Scientist: The target is a DUF1488 domain-containing protein from Nitrosomonadales, and the binder is a 92-residue minibinder.
Target: MNHHRVKRNEFRLGDGAAVSIEYWTDPKTVCVAAFGTDGHQISLAVYQASVDSADAFNPQIQEALIDSLANALEYDLINHPEIHVRKR
Starting binder: MKKLVIEFEGFFPPFKELIELLIKKGIKFRLEAEIEGDDGNTYRITIYLDDENNVVISLEDGSNVYEYEESVEDVTLEDLVEWFKNLLKLLQ

Predicted starting complex, target first:
Amino acid sequence: MNHHRVKRNEFRLGDGAAVSIEYWTDPKTVCVAAFGTDGHQISLAVYQASVDSADAFNPQIQEALIDSLANALEYDLINHPEIHVRKR
Amino acid sequence: MKKLVIEFEGFFPPFKELIELLIKKGIKFRLEAEIEGDDGNTYRITIYLDDENNVVISLEDGSNVYEYEESVEDVTLEDLVEWFKNLLKLLQ
Repeated sequence: MNHHRVKRNEFRLGDGAAVSIEYWTDPKTVCVAAFGTDGHQISLAVYQASVDSADAFNPQIQEALIDSLANALEYDLINHPEIHVRKR
Repeated sequence: MKKLVIEFEGFFPPFKELIELLIKKGIKFRLEAEIEGDDGNTYRITIYLDDENNVVISLEDGSNVYEYEESVEDVTLEDLVEWFKNLLKLLQ
């Protein structure tokens, strides 16, 4: 099931490919992945965080989860693209 | 298996402060990453707080599940990182 993705950051890989780090949420879950301009997922992983209750999933916790996952994914793509970027 | 070690070392350090915050607040959580290794196998790394208040870190390689768990009152994030690094060295 595809959700509405929200762009969090954009950058270029060493080979010039444009990458968009995007997130989406479910009622208790944040997901983050990286996408190319063609809309296909470029990152090997989807980084995901969920909490056990809707009360715990307040806006401040959501923002903290989004920031942590997006920063982790961006760091990995920039510093180790050979293992974090999908091979085609 | 060296790629998997590198991917975990990149994955885990950015999450340390988040995990400590969630545990301190008593928020039950599950952090996941799915990674494709050089061998074409898919690996799933999970860190979560279970219903019995244990922190669990696991690696699943499609056939096997390797887990470490410890009471949230006894565990440190350093223990989780060390366990995972040692497992990955053994699997190399």
What does the site look like?

Colleague: The binder covers two parts of the target: the strand from A45 to V51, and a helical face including I61, L65, S68, L69, A72 and Y75, with H80, I83 and H84 at one edge. The binder's own strand, residues 30 to 36, lies along the target strand, while its first helix, with E7, F11, P14, F15 and L18, covers the helical face. I27 reaches V51, A56 and I61. Everything here is computed, both structures and outcomes: none of these binders has been made or tested, and the binding effects are predictions.

Scientist: Start with F11->Y, in the binder's first helix. How does that mutant do?

Colleague: It ranks worse than the starting design, which stays the working design. F11 packs against the target's Y47, and the mutant's pose is too uncertain to show what replaces that contact. A likely reason is that tyrosine brings a polar hydroxyl into a greasy, aromatic contact.

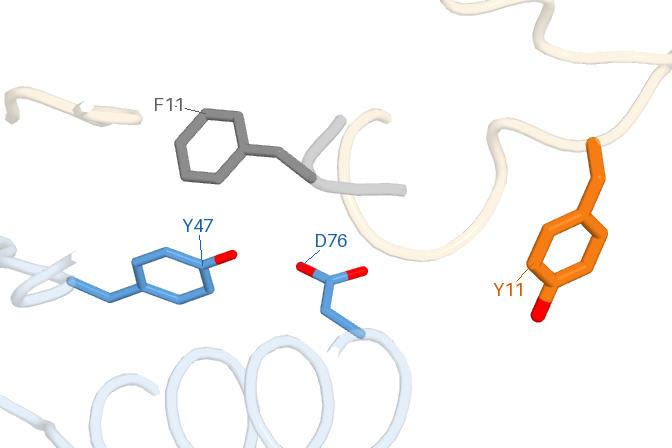
F11->Y modelled onto the earlier design's pose, near target residues Y47 and D76, with the old side chain gray, the new one orange and the target blue. Throughout, dashed lines are the polar contacts of just the one model drawn; the text goes by what most predictions agree on, which may be fewer bonds.

Scientist: Next is E32->H, in the middle of the binder strand.

Colleague: That substitution is predicted to impair binding, so the working design is unchanged. E32 pairs with the target's Q48 backbone to backbone. The prediction doesn't settle on a reliable pose for H32, and since the pairing doesn't run through the side chain, the contacts leave the drop unexplained.

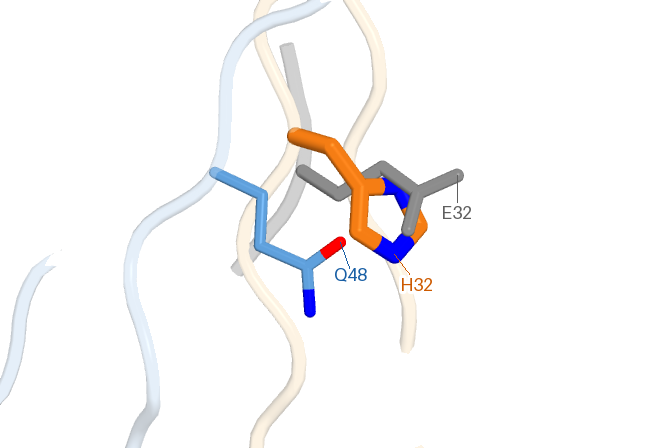
E32->H beside target residue Q48.

Scientist: What about three at once: E7->D at the start of the helix, plus L31->E and E34->R in the strand?

Colleague: Predicted affinity decreases, and the working design stays. Before the change, E7 packs on the target's H84, L31 on A49, and E34 only grazes L44, A45 and V46. The new contacts can't be read with confidence. Putting a charge where L31 meets small, greasy A49 probably hurts, but the trio can't be separated here.

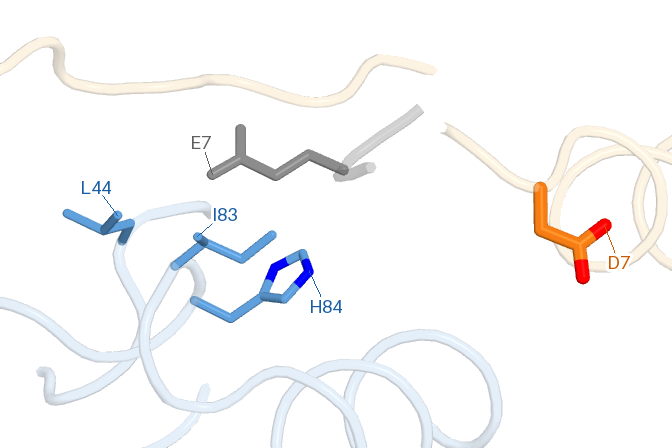
E7->D modelled onto the earlier design's pose, near target residues L44, I83 and H84.

Scientist: And L31->K on its own?

Colleague: This one is computed to be unfavorable, and the working design holds. The modelled pose is again unreliable, but the starting contact is clear: leucine against the target's A49. Lysine swaps a greasy side chain for a charged one, which is a plausible cost at this spot.

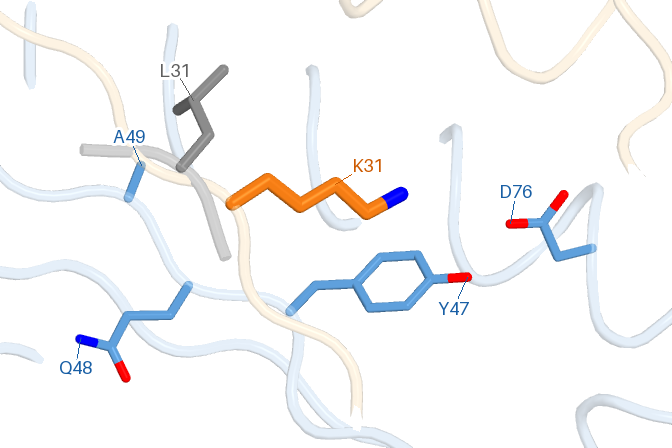
L31->K near target residues Y47, Q48, A49 and D76.

Scientist: Now F15->Y and L22->A in the helix, together with R30->H at the start of the strand.

Colleague: The triple mutant ranks worse, and nothing is carried forward. F15 packs on the target's S68, L69 and A72, L22 lightly touches L65, and R30 pairs with S50 through the backbone. None of the replacements has a dependable pose. Alanine offers less greasy surface than leucine, which may contribute, but no single substitution can be blamed.

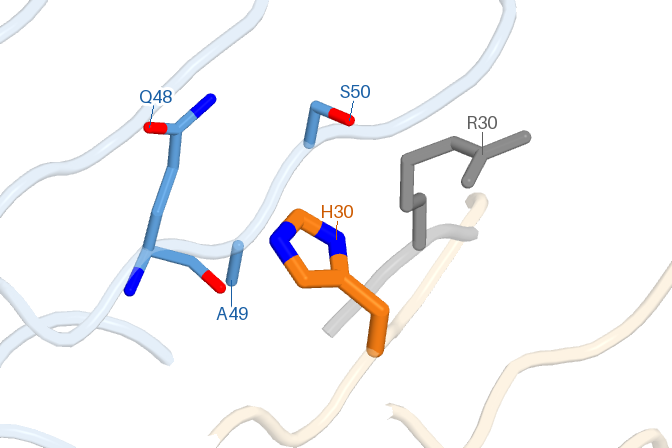
R30->H modelled onto the earlier design's pose, near target residues Q48, A49 and S50.

Scientist: Take E34->R alone, in the strand opposite V46.

Colleague: It is predicted to improve binding and becomes the working design. E34 makes only faint contact with the target's L44, A45 and V46, whereas R34 packs on V46 and pairs with it backbone to backbone. Neighboring I35 also settles on A45. There are losses at the other edge, where K3 leaves I83 and I6 leaves H80. Arginine's longer side chain probably covers V46 better.

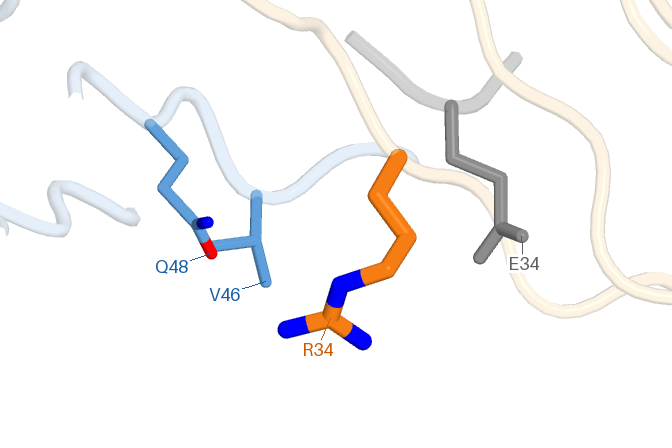
E34->R near target residues V46 and Q48.

Scientist: Does R34->Q do as well?

Colleague: No, predicted affinity decreases, so R34 stays. Glutamine falls back to light contact with the target's L44, A45 and V46, and both the packing and the backbone pairing at V46 disappear. K3 regains I83, but that doesn't make up for it. The shorter side chain probably reaches less of V46.

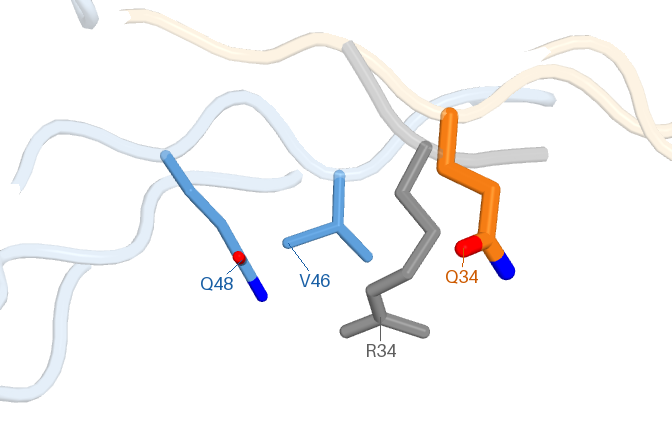
R34->Q near target residues V46 and Q48.

Scientist: Next door, I35->E?

Colleague: It ranks worse, and the working design keeps I35. The glutamate still sits against the target's L44 and A45, just as isoleucine does, so the contact survives but its character changes: a charge now faces greasy residues, a likely penalty. In the helix, L18 also loses its packing on S68.

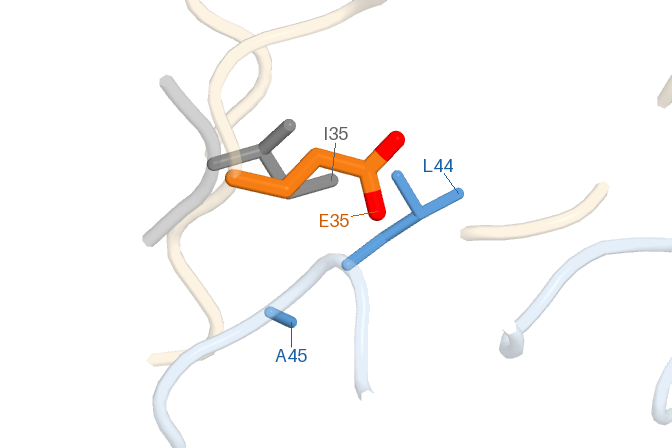
I35->E near target residues L44 and A45.

Scientist: Another triple: E7->R and L18->F in the helix, with L31->N in the strand.

Colleague: This mutant is predicted to be strongly damaging, and it is dropped. In the working design E7 packs on the target's H80, L18 on A64, L65 and S68, and L31 on A49. No trustworthy pose shows what the new side chains do. Polar asparagine is probably a poor match for A49, though the size of the drop can't be assigned to one position.

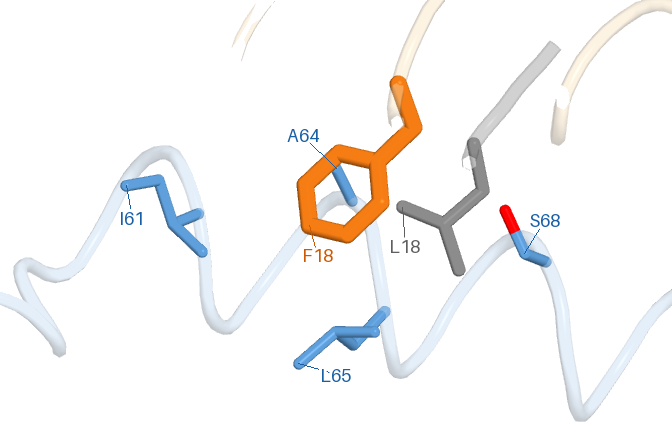
L18->F near target residues I61, A64, L65 and S68.

Scientist: What if position 7 turns greasy, with E7->I?

Colleague: That is predicted to be advantageous, and I7 joins the working design. E7 leans on the target's H80, while I7 packs on I83, a greasy partner that suits isoleucine better than a charged side chain, which is the likely reason for the gain. I6 now reaches H80 and I83, and E36 pairs with L44 through the backbone. L18 loses S68.

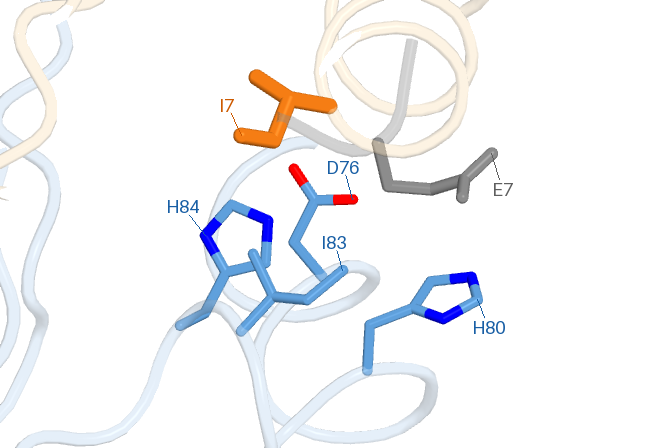
E7->I near target residues D76, H80, I83 and H84.

Scientist: Then K28->P, in the loop just before the strand.

Colleague: It is computed to be unfavorable, so K28 remains. The listed contacts don't explain why: proline keeps both the packing and the backbone pairing with the target's D52. One possibility is the lost charge, since lysine is positive and D52 negative.

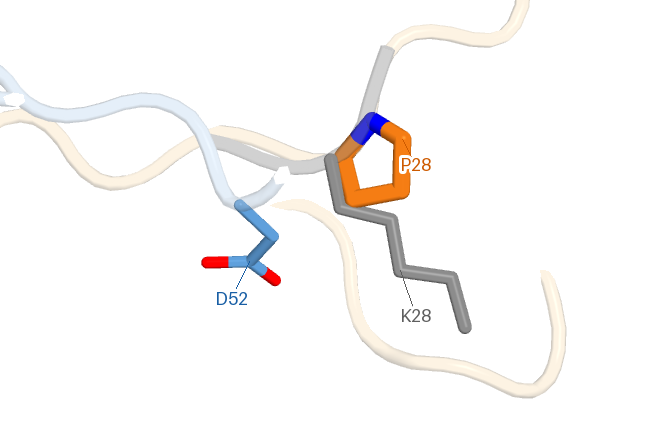
K28->P near target residue D52.

Scientist: I6->K puts a charge beside the new isoleucine. What happens?

Colleague: Predicted affinity increases, and K6 is carried forward. I6 packs on the target's H80 and I83; K6 keeps only I83. Elsewhere K3 gains L44, I7 gains H84 and L18 regains S68, while E36 loses its pairing with L44 and a salt bridge with R86. The balance of contacts doesn't clearly account for the gain. Perhaps lysine can lay its carbon chain on I83 and still keep its charge in water.

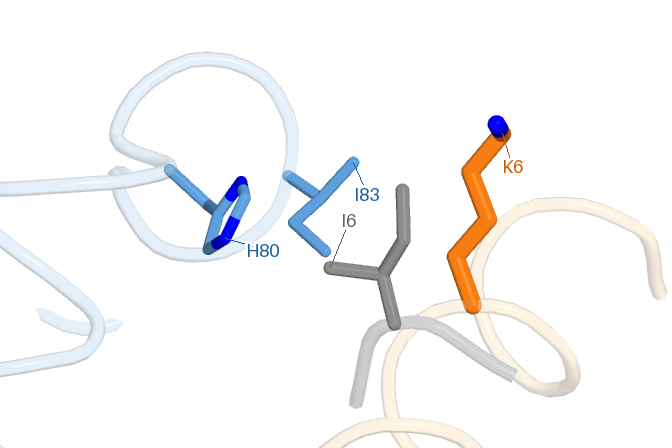
I6->K near target residues H80 and I83.

Scientist: Now F15->I in the helix, E32->P in the strand and D61->I in a loop.

Colleague: This triple ranks far worse, and the working design stands. F15 packs on the target's S68, L69 and A72, E32 pairs with and packs on Q48, and D61 has no steady target contact. The mutant's pose is unreliable. Proline is a natural suspect, because it fits poorly in a strand that pairs through its backbone, but the three weren't tried separately.

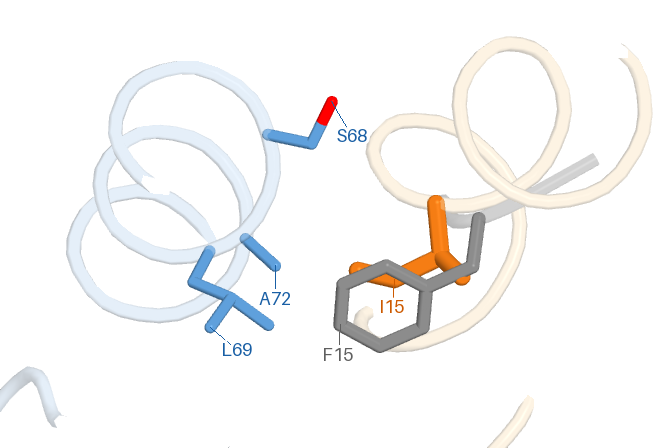
F15->I near target residues S68, L69 and A72.

Scientist: And a gentler change there, E32->T alone?

Colleague: It still ranks worse, so E32 stays for now. Threonine keeps the backbone pairing with the target's Q48 but loses the packing on it, plausibly because it is smaller. New contacts from I7 to L44 and more packing from R34 on V46 don't rescue it.

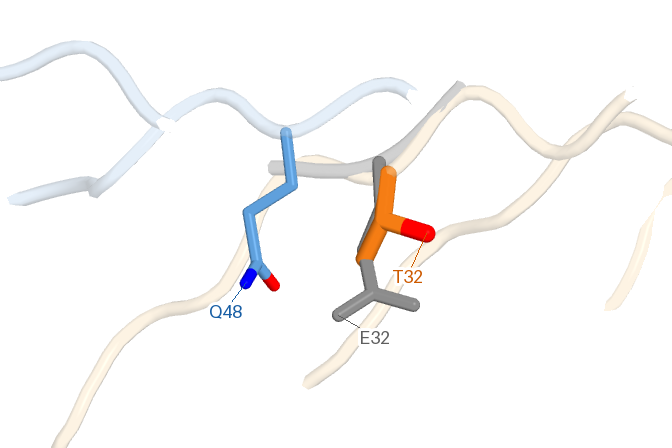
E32->T near target residue Q48.

Scientist: Combine E32->T with two helix substitutions, P14->F and F15->V.

Colleague: Together they are predicted to improve binding, and all three enter the working design. P14 touches only the target's A72; F14 packs on N71, A72 and Y75, and its backbone bonds to S68. V15 barely meets S68 and L69, so the aromatic contact effectively moves over by one residue. T32 keeps its pairing with Q48. Nearby, I7 gains a backbone hydrogen bond to H84 and E9 one to Y75, though K6 trades I83 for H80. Since E32->T alone ranks worse, the gain probably comes from the helix pair, with F14's large aromatic surface a likely contributor.

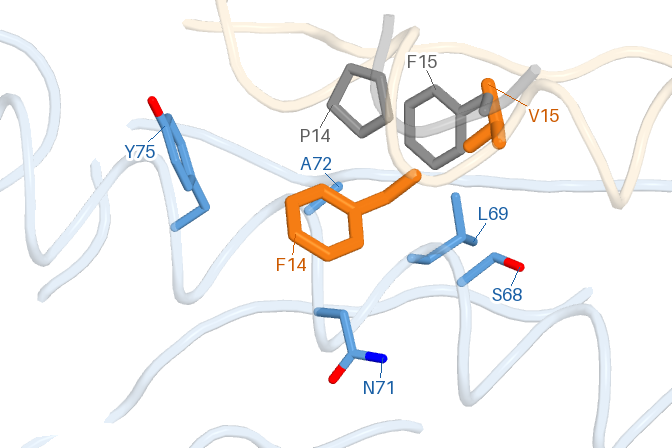
P14->F and F15->V near target residues S68, L69, N71, A72 and Y75.

Scientist: Try K2->H and K6->R in the opening loop, with G10->D in the helix.

Colleague: That mutant ranks worse and goes no further. K2 packs on the target's E82 and I83, and H2 has no steady contact. R6 moves from H80 to I83. D10 gains hydrogen bonds to H80 and H84, but it sits near D76, and two negative charges side by side are a likely cost. I7 and E9 also lose their bonds to H84 and Y75. The three effects remain entangled.

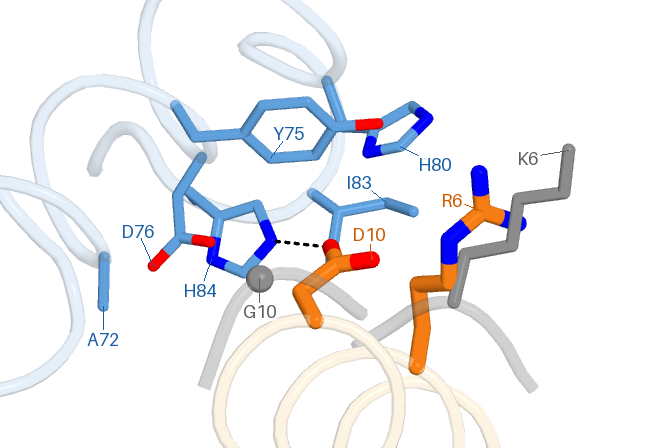
G10->D and K6->R near target residues A72, Y75, D76, H80, I83 and H84.

Scientist: What about K2->H with K6->I and A33->S, the last one in the strand?

Colleague: The combination is predicted to be severely damaging, and the working design is kept. I6 packs on the target's H80 and I83, and S33 still packs on Y47, so those contacts look intact. H2 again loses E82 and I83, and the bonds from I7 to H84 and from E9 to Y75 vanish. Losing lysine's positive charge near negative E82 may matter, but the shares can't be divided.

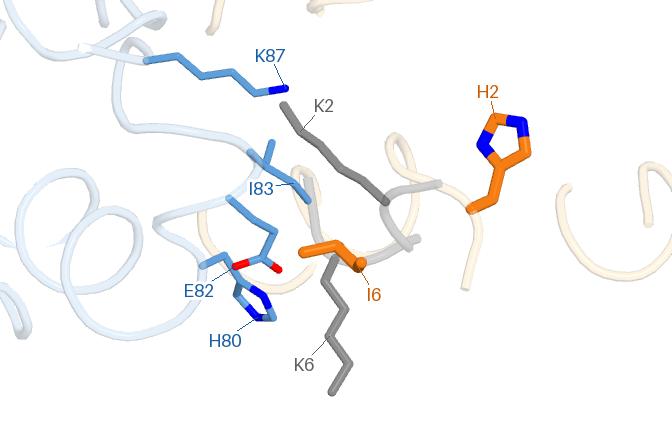
K6->I and K2->H near target residues H80, E82, I83 and K87.

Scientist: Does position 7 accept a small polar residue, I7->S?

Colleague: It is predicted to impair binding, so I7 stays. Serine keeps the backbone hydrogen bond to the target's H84 but no longer packs on I83. E36 gains a salt bridge with R86, while E9 loses its bond to Y75. The missing greasy contact with I83 is the likeliest cause.

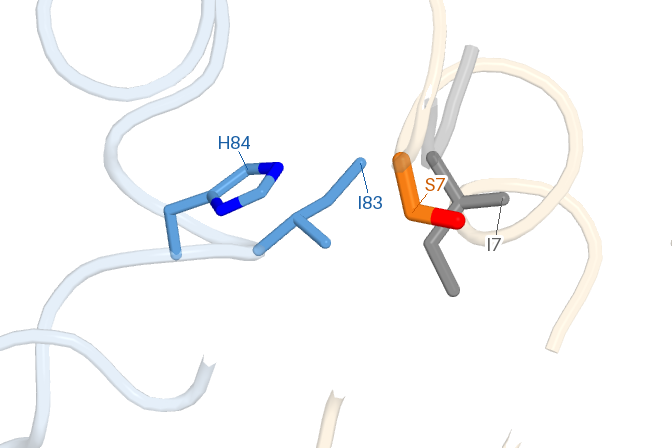
I7->S near target residues I83 and H84.

Scientist: And three in the helix: F8->E, F11->Y and L22->T?

Colleague: This one ranks far worse, and the working design is unchanged. The whole pose shifts. E8 has no steady contact, Y11 still packs on the target's Y47 and gains a backbone bond to D76, and T22 gives up I61. F29 picks up V51, I61 and L65, yet K6, I7 and E9 lose contacts at the other edge. Trading two greasy residues for polar ones probably weakens the packing, though no single change can be singled out.

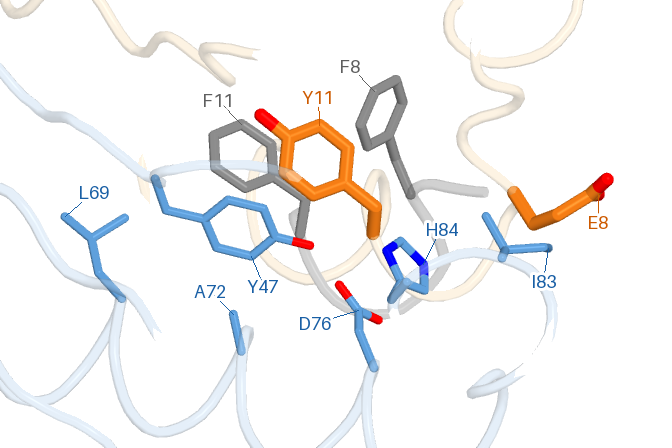
F11->Y and F8->E near target residues Y47, L69, A72, D76, I83 and H84.

Scientist: So which design comes out on top?

Colleague: The one carrying I6->K, E7->I, P14->F, F15->V, E32->T and E34->R. It ranks far better than the starting design, and its modelled interface is confident.
Final binder: MKKLVKIFEGFFPFVKELIELLIKKGIKFRLTARIEGDDGNTYRITIYLDDENNVVISLEDGSNVYEYEESVEDVTLEDLVEWFKNLLKLLQ

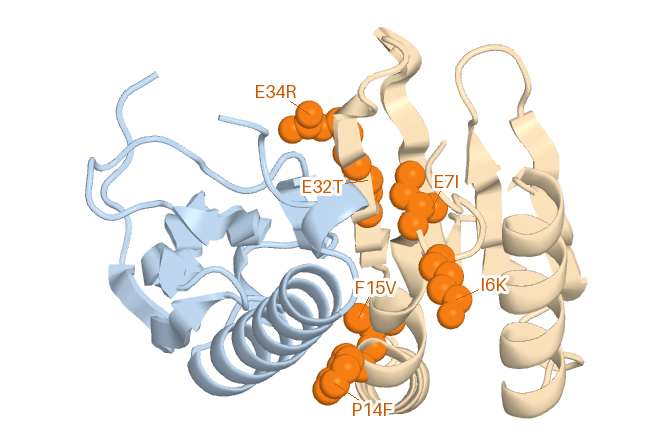
The whole final complex, with the target pale blue, the binder pale orange and the side chains that differ from the start shown as orange spheres.

Scientist: What does this target want from a binder, then?

Colleague: First, the predictions favor a strand laid along the target's 44 to 52 stretch, paired through the backbone from K28 to E36. Within it, position 31 wants a greasy side chain against A49: lysine alone ranks worse, and glutamate and asparagine appear only in losing combinations. I35 should also stay greasy against L44 and A45. Position 34 favors a long arginine over V46, ahead of both glutamate and glutamine. Keep K28 near D52.

On the helix, position 7 wants a greasy residue for I83; serine loses that contact and ranks worse. F11 should stay phenylalanine against Y47. A large aromatic at 14, over N71, A72 and Y75, looks valuable alongside a small V15, but those two were only tried together, and with E32->T, which ranks worse alone.

At the edge, lysine at 6 beats isoleucine in the one direct comparison. K2, by E82 and I83, seems worth keeping, although histidine there was only tried in combinations.

As for what to avoid: charges facing the greasy strand residues, probably a negative charge beside D76, and probably proline in the middle of the pairing strand.